# Nanobody variants against a Ruminococcus phage tail tube protein

This site on the phage tail tube protein from Ruminococcus poses a mixed chemical problem. Aromatic rings and methionines lie among acidic and amide side chains, spread over strands, loops and helices. A binder has to cover the nonpolar surface while offering partners to the polar groups it shields from water.

Target sequence: MTKKSYGRLILGGHDFQVKDCGMTKFYIFDNDEDIDEERDIITKTVSMEVSFEKGSFDNEEITPRLNINEFPTGKTTLSEMIGMEFEVSSIKEAFEREDTLYVFEHEPLVNYKWSIIGVEDNLVHVKISGTAITDGYSKPPKTAVFEGEFWLAH

Starting nanobody (VHH) sequence: EVQLVESGGGVVQPGRSLRLSCAASGFTFSKNSMHWVRQAPGKGLEWIGNINFGGSTNYNPSLKSLVTISRDDSTNTLYLQMNSLRAEDTAIYYCARAKGRGFYYGIRNLVYWGKGTLVTVSS

This is the structural model for those sequences.
Amino acid sequence: MTKKSYGRLILGGHDFQVKDCGMTKFYIFDNDEDIDEERDIITKTVSMEVSFEKGSFDNEEITPRLNINEFPTGKTTLSEMIGMEFEVSSIKEAFEREDTLYVFEHEPLVNYKWSIIGVEDNLVHVKISGTAITDGYSKPPKTAVFEGEFWLAH
Amino acid sequence: EVQLVESGGGVVQPGRSLRLSCAASGFTFSKNSMHWVRQAPGKGLEWIGNINFGGSTNYNPSLKSLVTISRDDSTNTLYLQMNSLRAEDTAIYYCARAKGRGFYYGIRNLVYWGKGTLVTVSS
Repeated sequence: MTKKSYGRLILGGHDFQVKDCGMTKFYIFDNDEDIDEERDIITKTVSMEVSFEKGSFDNEEITPRLNINEFPTGKTTLSEMIGMEFEVSSIKEAFEREDTLYVFEHEPLVNYKWSIIGVEDNLVHVKISGTAITDGYSKPPKTAVFEGEFWLAH
Repeated sequence: EVQLVESGGGVVQPGRSLRLSCAASGFTFSKNSMHWVRQAPGKGLEWIGNINFGGSTNYNPSLKSLVTISRDDSTNTLYLQMNSLRAEDTAIYYCARAKGRGFYYGIRNLVYWGKGTLVTVSS
């Protein structure tokens, strides 16, 4: 049997395979604002953490990790979320959200957008693209474009 | 109200191991990332690491080989295992939580803190 692929991240042209482990996961939670406001319908939020296999970036060995914090969906079921798109268009917004891609440090993303593409065999299929800080100590900070496609357990 | 209560501190000999506990209440523990932070005498706060609500752990690189963070969601308890303790590990150890549930790193977003438990590594 061939090895099952759960997707990959391309960071600045460098490929990193998704690590299928309990720490690669799509999260669906009840929206705390709906609960706190005692609304009749409790909608869901979505978030994800994606771990990657070790690989090379700029002649260094790294183990990237992507963390995207909660977005409200206004929906109550996962099937209703298919086709939804989410976007953070500034580093200030990403910083305040703590949306990060670990390269050499946990750094905020500069910007990104991501979509729920579908559900396949209980895996949530997502796509993401954006710009990440790869070296926050440089002046100006070094960045790289990234894109990813993941199949995440939930 | 959010409450975090650390325990397990005390005096230990160098080279020994120690496990600290943090009992959590007043929030849904299983939906929150939890953190350990320490403060040595006369020093600033030093982030030790966290464990996210999915179970992933992240550590201060200078401490990575020395500590292990774990959680038991059935008992609302966070743990810090420390091995091969040295005199420089003498500190007050705090457990902490951010304002919201999320993937947070470092001390920047930590809002709820325990009172800490003192660990003294001395012969």

None of these binders has been made or assayed, so every structure and binding effect is a prediction. Residues are numbered sequentially along each chain, not by an antibody scheme. Each mutant is compared with the reference, the best design so far, which at first is the starting nanobody.

## 1. G55P

G55P, in CDR2, is predicted to leave binding about the same. The glycine only grazes target M23, and proline makes no lasting contact, so there seems little to lose or gain. The reference keeps glycine.

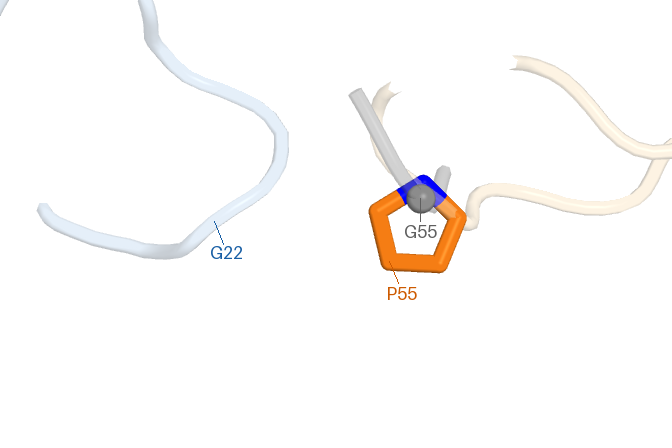
G55P near target G22, with the old side chain in gray, the new one in orange and the target in blue. Each close-up shows one of several predicted models, with close polar atoms joined by dashes; the description keeps to bonds found in a majority of the models.

## 2. R108F

R108F, in CDR3, is computed to be neutral and is not kept. The arginine rests against target F95 and E98 and forms a salt bridge with the latter. Phenylalanine merely brushes E98, and the backbone hydrogen bond from binder Y105 to that glutamate also disappears. The contacts do not explain why these losses are tolerated.

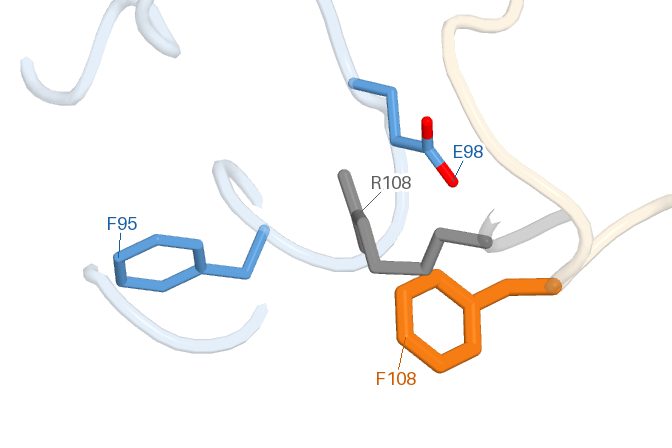
R108F beside target F95 and E98.

## 3. N109G

N109G is predicted to weaken binding greatly, so the reference stands. This CDR3 asparagine hydrogen-bonds to E98 in a target loop, and the mutant cannot be placed reliably on the target. Glycine removes the amide and frees the backbone, either of which could unsettle CDR3.

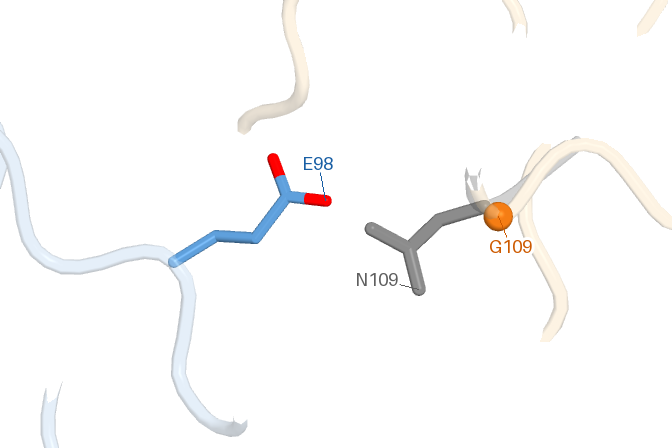
N109G laid onto the reference pose, with target E98.

## 4. Y104D

Y104D, also in CDR3, is computed to be strongly unfavorable and is dropped. The tyrosine lies against target E98, whereas the aspartate mutant has no dependable bound model. A likely reason is that it trades a broad packing surface for a negative charge next to another carboxylate.

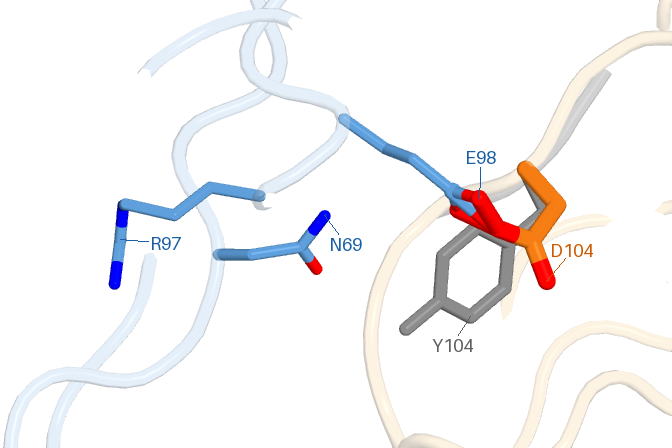
Y104D with target N69, R97 and E98.

## 5. G55D

Predicted binding is essentially unchanged by G55D, and glycine stays. The faint contact with target M23 goes, and aspartate finds no steady partner. The added charge probably remains in solvent.

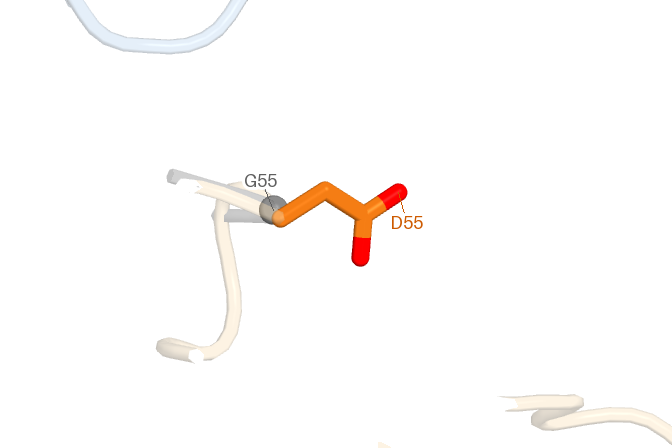
G55D, with no target residue close enough to draw.

## 6. K31W

K31W, in CDR1, makes no appreciable difference to computed binding and is not adopted. Lysine and tryptophan both sit against F29 on a target strand. The larger ring picks up no new partner, which suggests that extra bulk alone is of little use here.

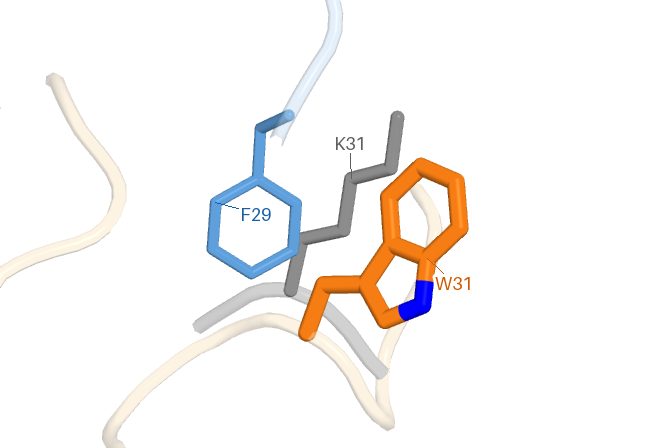
K31W next to target F29.

## 7. F103Y

F103Y is predicted to weaken binding sharply and is rejected. This CDR3 phenylalanine nestles among target Y27, M48, E49, N67 and N69, and its backbone hydrogen-bonds to N69. With tyrosine, no convincing bound arrangement emerges. Since the only addition is a hydroxyl, the pocket probably lacks either the room or a suitably placed partner for a polar group at the ring tip.

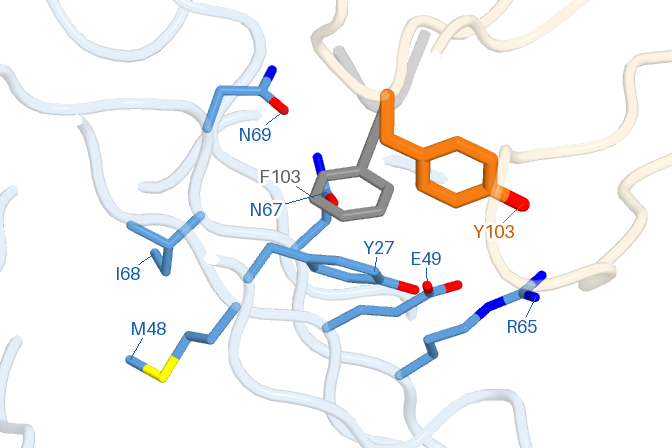
F103Y among target Y27, M48, E49, R65, N67, I68 and N69.

## 8. Y105N

Y105N is computed to be highly unfavorable, and CDR3 keeps its tyrosine. In the reference it contacts target N67 and H106, hydrogen-bonds to N67, and bonds through its backbone to target E98. The mutant's position on the target is uncertain. Asparagine can still form hydrogen bonds, but it probably lacks the reach and flat surface needed here.

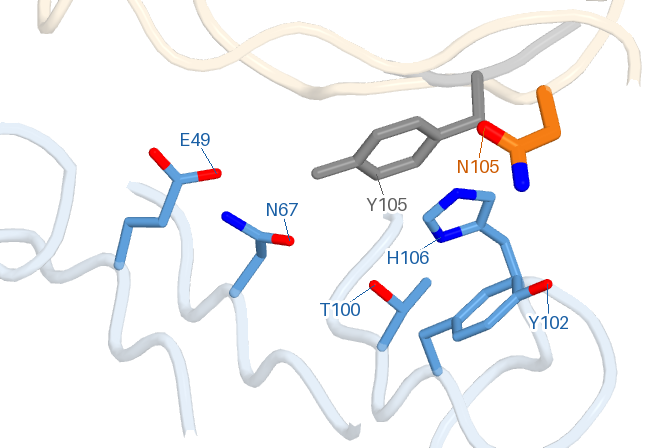
Y105N laid onto the reference pose, with target E49, N67, T100, Y102 and H106.

## 9. G102R

G102R leaves predicted binding about level and is not carried forward. Where the CDR3 glycine skims target N69, arginine packs against N69 and R97, and binder F103 gains contact with target S47. However, binder Y104 loses its packing against target E98, and binder Y105 loses its hydrogen bonds to target N67 and E98. The gains and losses may simply cancel.

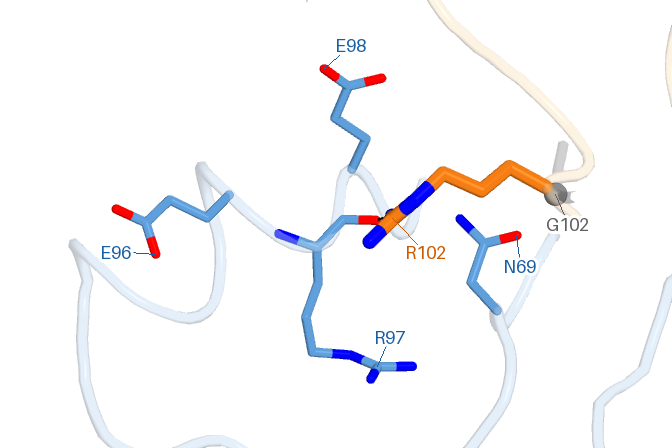
G102R with target N69, E96, R97 and E98.

## 10. G55L

G55L is computed to be neutral, leaving the reference unchanged. Leucine gives up the slight contact with target M23 and makes no persistent one of its own. With proline, aspartate and leucine all behaving alike, this position appears to lie outside the working interface.

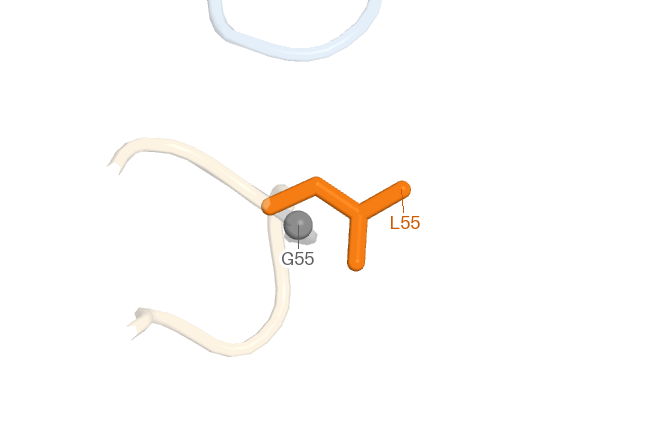
G55L, with no target residue near enough to show.

## 11. N32Y

N32Y, in CDR1, is predicted to strengthen binding, and this mutant becomes the reference. The asparagine has no stable contact with the target, while tyrosine just reaches the target's helical residue D32. So light a contact hardly explains the gain. The ring may fill space at the rim or steady the neighboring binder loops.

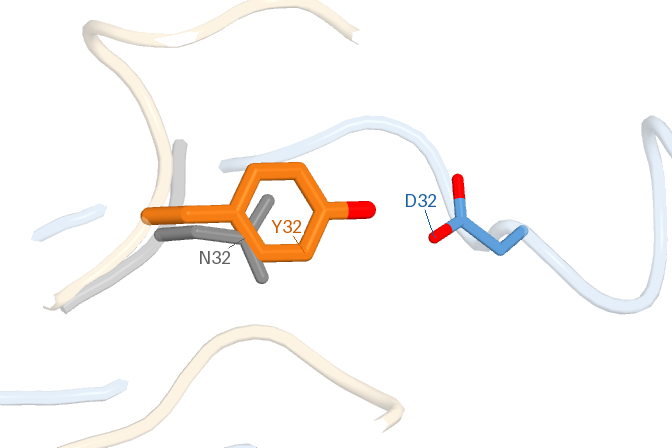
Binder mutation N32Y near target D32.

## 12. N52Y

N52Y, in CDR2, is computed to be favorable, making N32Y + N52Y the reference. The asparagine, hydrogen-bonded to target E49 in the starting design, only grazes it in the N32Y background. Tyrosine extends lightly across target E49, R65, N67 and H106, although binder S56 loses contact with target M23. Broader coverage of this polar patch plausibly accounts for the improvement.

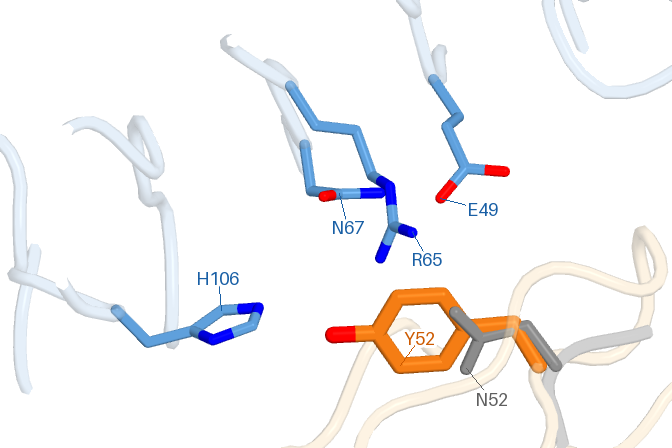
N52Y with target E49, R65, N67 and H106.

## 13. Y52H

Y52H is predicted to weaken binding, so tyrosine stays. Histidine still brushes target E49 and N67 but no longer reaches R65 or H106. Binder N58 and F103 lose their packing against target H106 and I68, respectively. Binder S56 regains target M23 and binder Y105 regains its hydrogen bond to target N67, apparently without making up the difference. Both histidine and asparagine trail tyrosine, consistent with a need for reach.

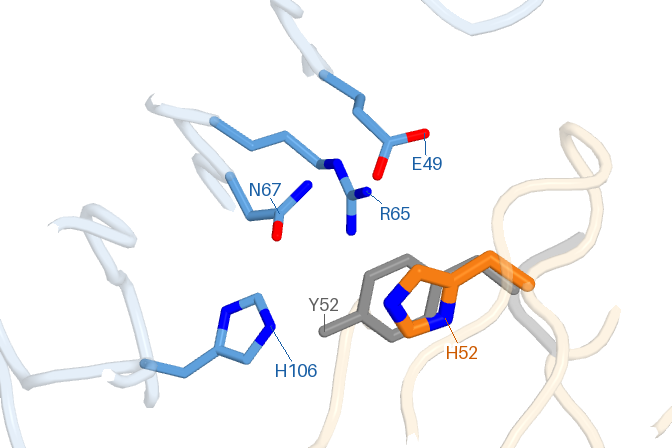
Y52H with target E49, R65, N67 and H106.

## 14. K31E

K31E is computed to be favorable, and the reference becomes K31E + N32Y + N52Y. Glutamate lies against target F29 as lysine does, while binder N58 loses its hydrogen bond and packing with target H106. These contacts do not account for the gain. Because tryptophan is neutral in an earlier background, charge may matter more than size, though no charged partner is evident.

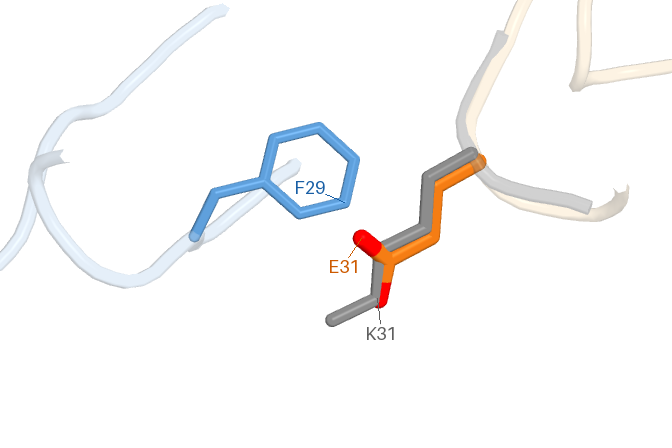
K31E next to target F29.

## 15. S56I

S56I, in CDR2, is predicted to weaken binding and is set aside. Serine hydrogen-bonds to target E49 and rests against R65. Isoleucine contacts target M23, E49 and R65 but has no hydroxyl to offer. Binder R101 also loses its salt bridge to target E70, and binder F103 its contact with target I68. Added nonpolar packing seems a poor exchange when it covers a carboxylate and removes its partner.

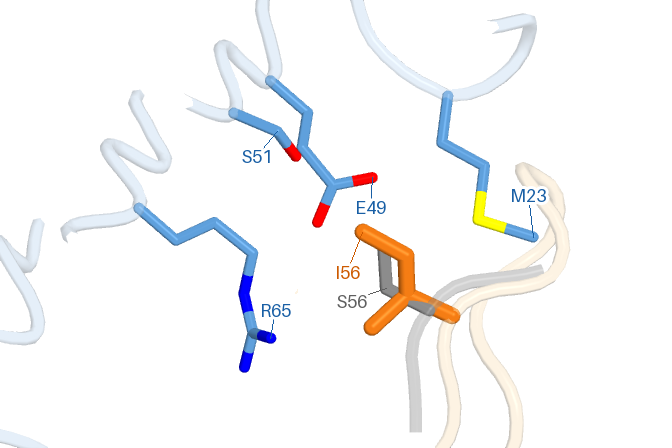
S56I among target M23, E49, S51 and R65.

## 16. R108P

R108P is computed to be severely unfavorable and is discarded. In the current reference, the arginine packs against target F95, hydrogen-bonds to its backbone and forms a salt bridge with target E98. Proline keeps none of this, although binder S56 recovers contact with target M23. Since phenylalanine is tolerated earlier without the salt bridge, the size of the penalty may reflect proline's constraint on the CDR3 backbone.

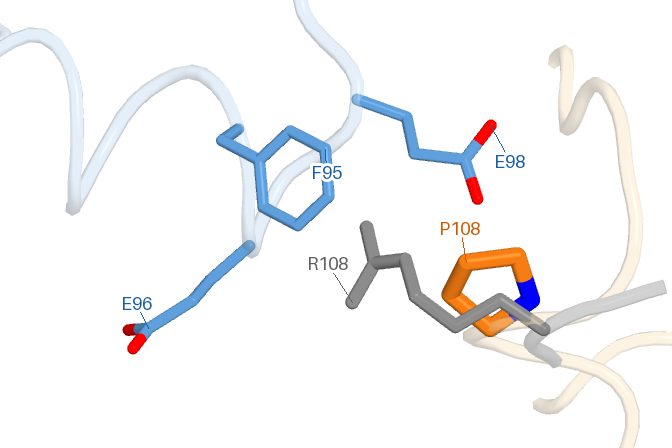
R108P with target F95, E96 and E98.

## 17. R108L

R108L is predicted to weaken binding, and arginine is retained. Leucine loses the interactions with target F95 and E98 and forms no steady replacement. Its milder penalty supports the idea of an added backbone cost for proline. The neutral phenylalanine result suggests that a large, flat group can stand in for arginine, though that comparison uses a different reference.

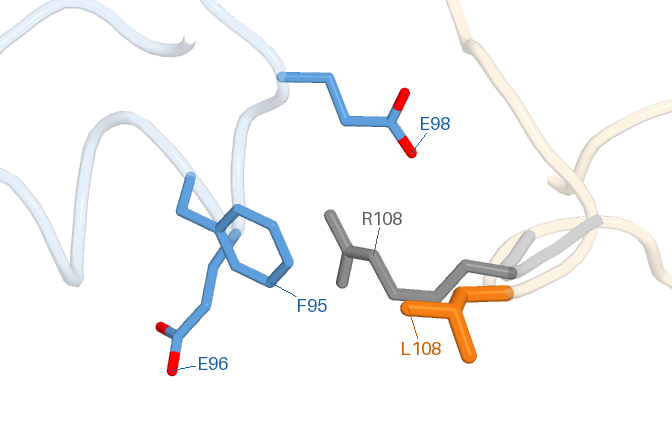
R108L with target F95, E96 and E98.

## The final design and what the target wants

The best design overall is K31E + N32Y + N52Y, which is predicted to bind far more strongly than the starting nanobody and has a confidently modelled interface.

Final sequence: EVQLVESGGGVVQPGRSLRLSCAASGFTFSEYSMHWVRQAPGKGLEWIGNIYFGGSTNYNPSLKSLVTISRDDSTNTLYLQMNSLRAEDTAIYYCARAKGRGFYYGIRNLVYWGKGTLVTVSS

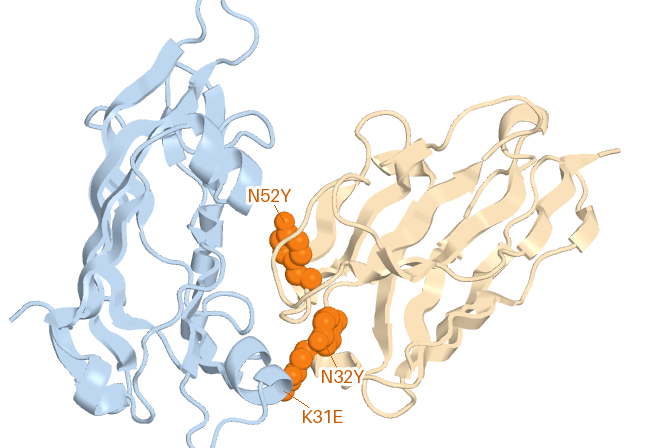
The whole final complex, with the target in pale blue, the binder in pale orange and the side chains of K31E + N32Y + N52Y as orange spheres.

The predictions favor a binder anchored by CDR3. They call for phenylalanine at 103, in the pocket lined by target Y27, M48, E49 and N67 to N69. They also favor tyrosines at 104 and 105, arginine at 108 and asparagine at 109, all gathered around target E98. Binder R101 forms salt bridges with target D32 and E70, binder F53 covers target Y27 and F29, and binder N58 hydrogen-bonds to target R65, but no mutant tests these positions.

Around that core, the predictions favor glutamate at binder position 31, tyrosines at 32 and 52, and a small hydrogen-bonding serine at 56. Binder position 55 is indifferent to the substitutions tried, and arginine at 102 brings no net benefit. The changes to avoid, by the same predictions, are a ring hydroxyl at 103, an acid at 104, shorter side chains at 52, 105 or 109, isoleucine at 56, and leucine or especially proline at 108.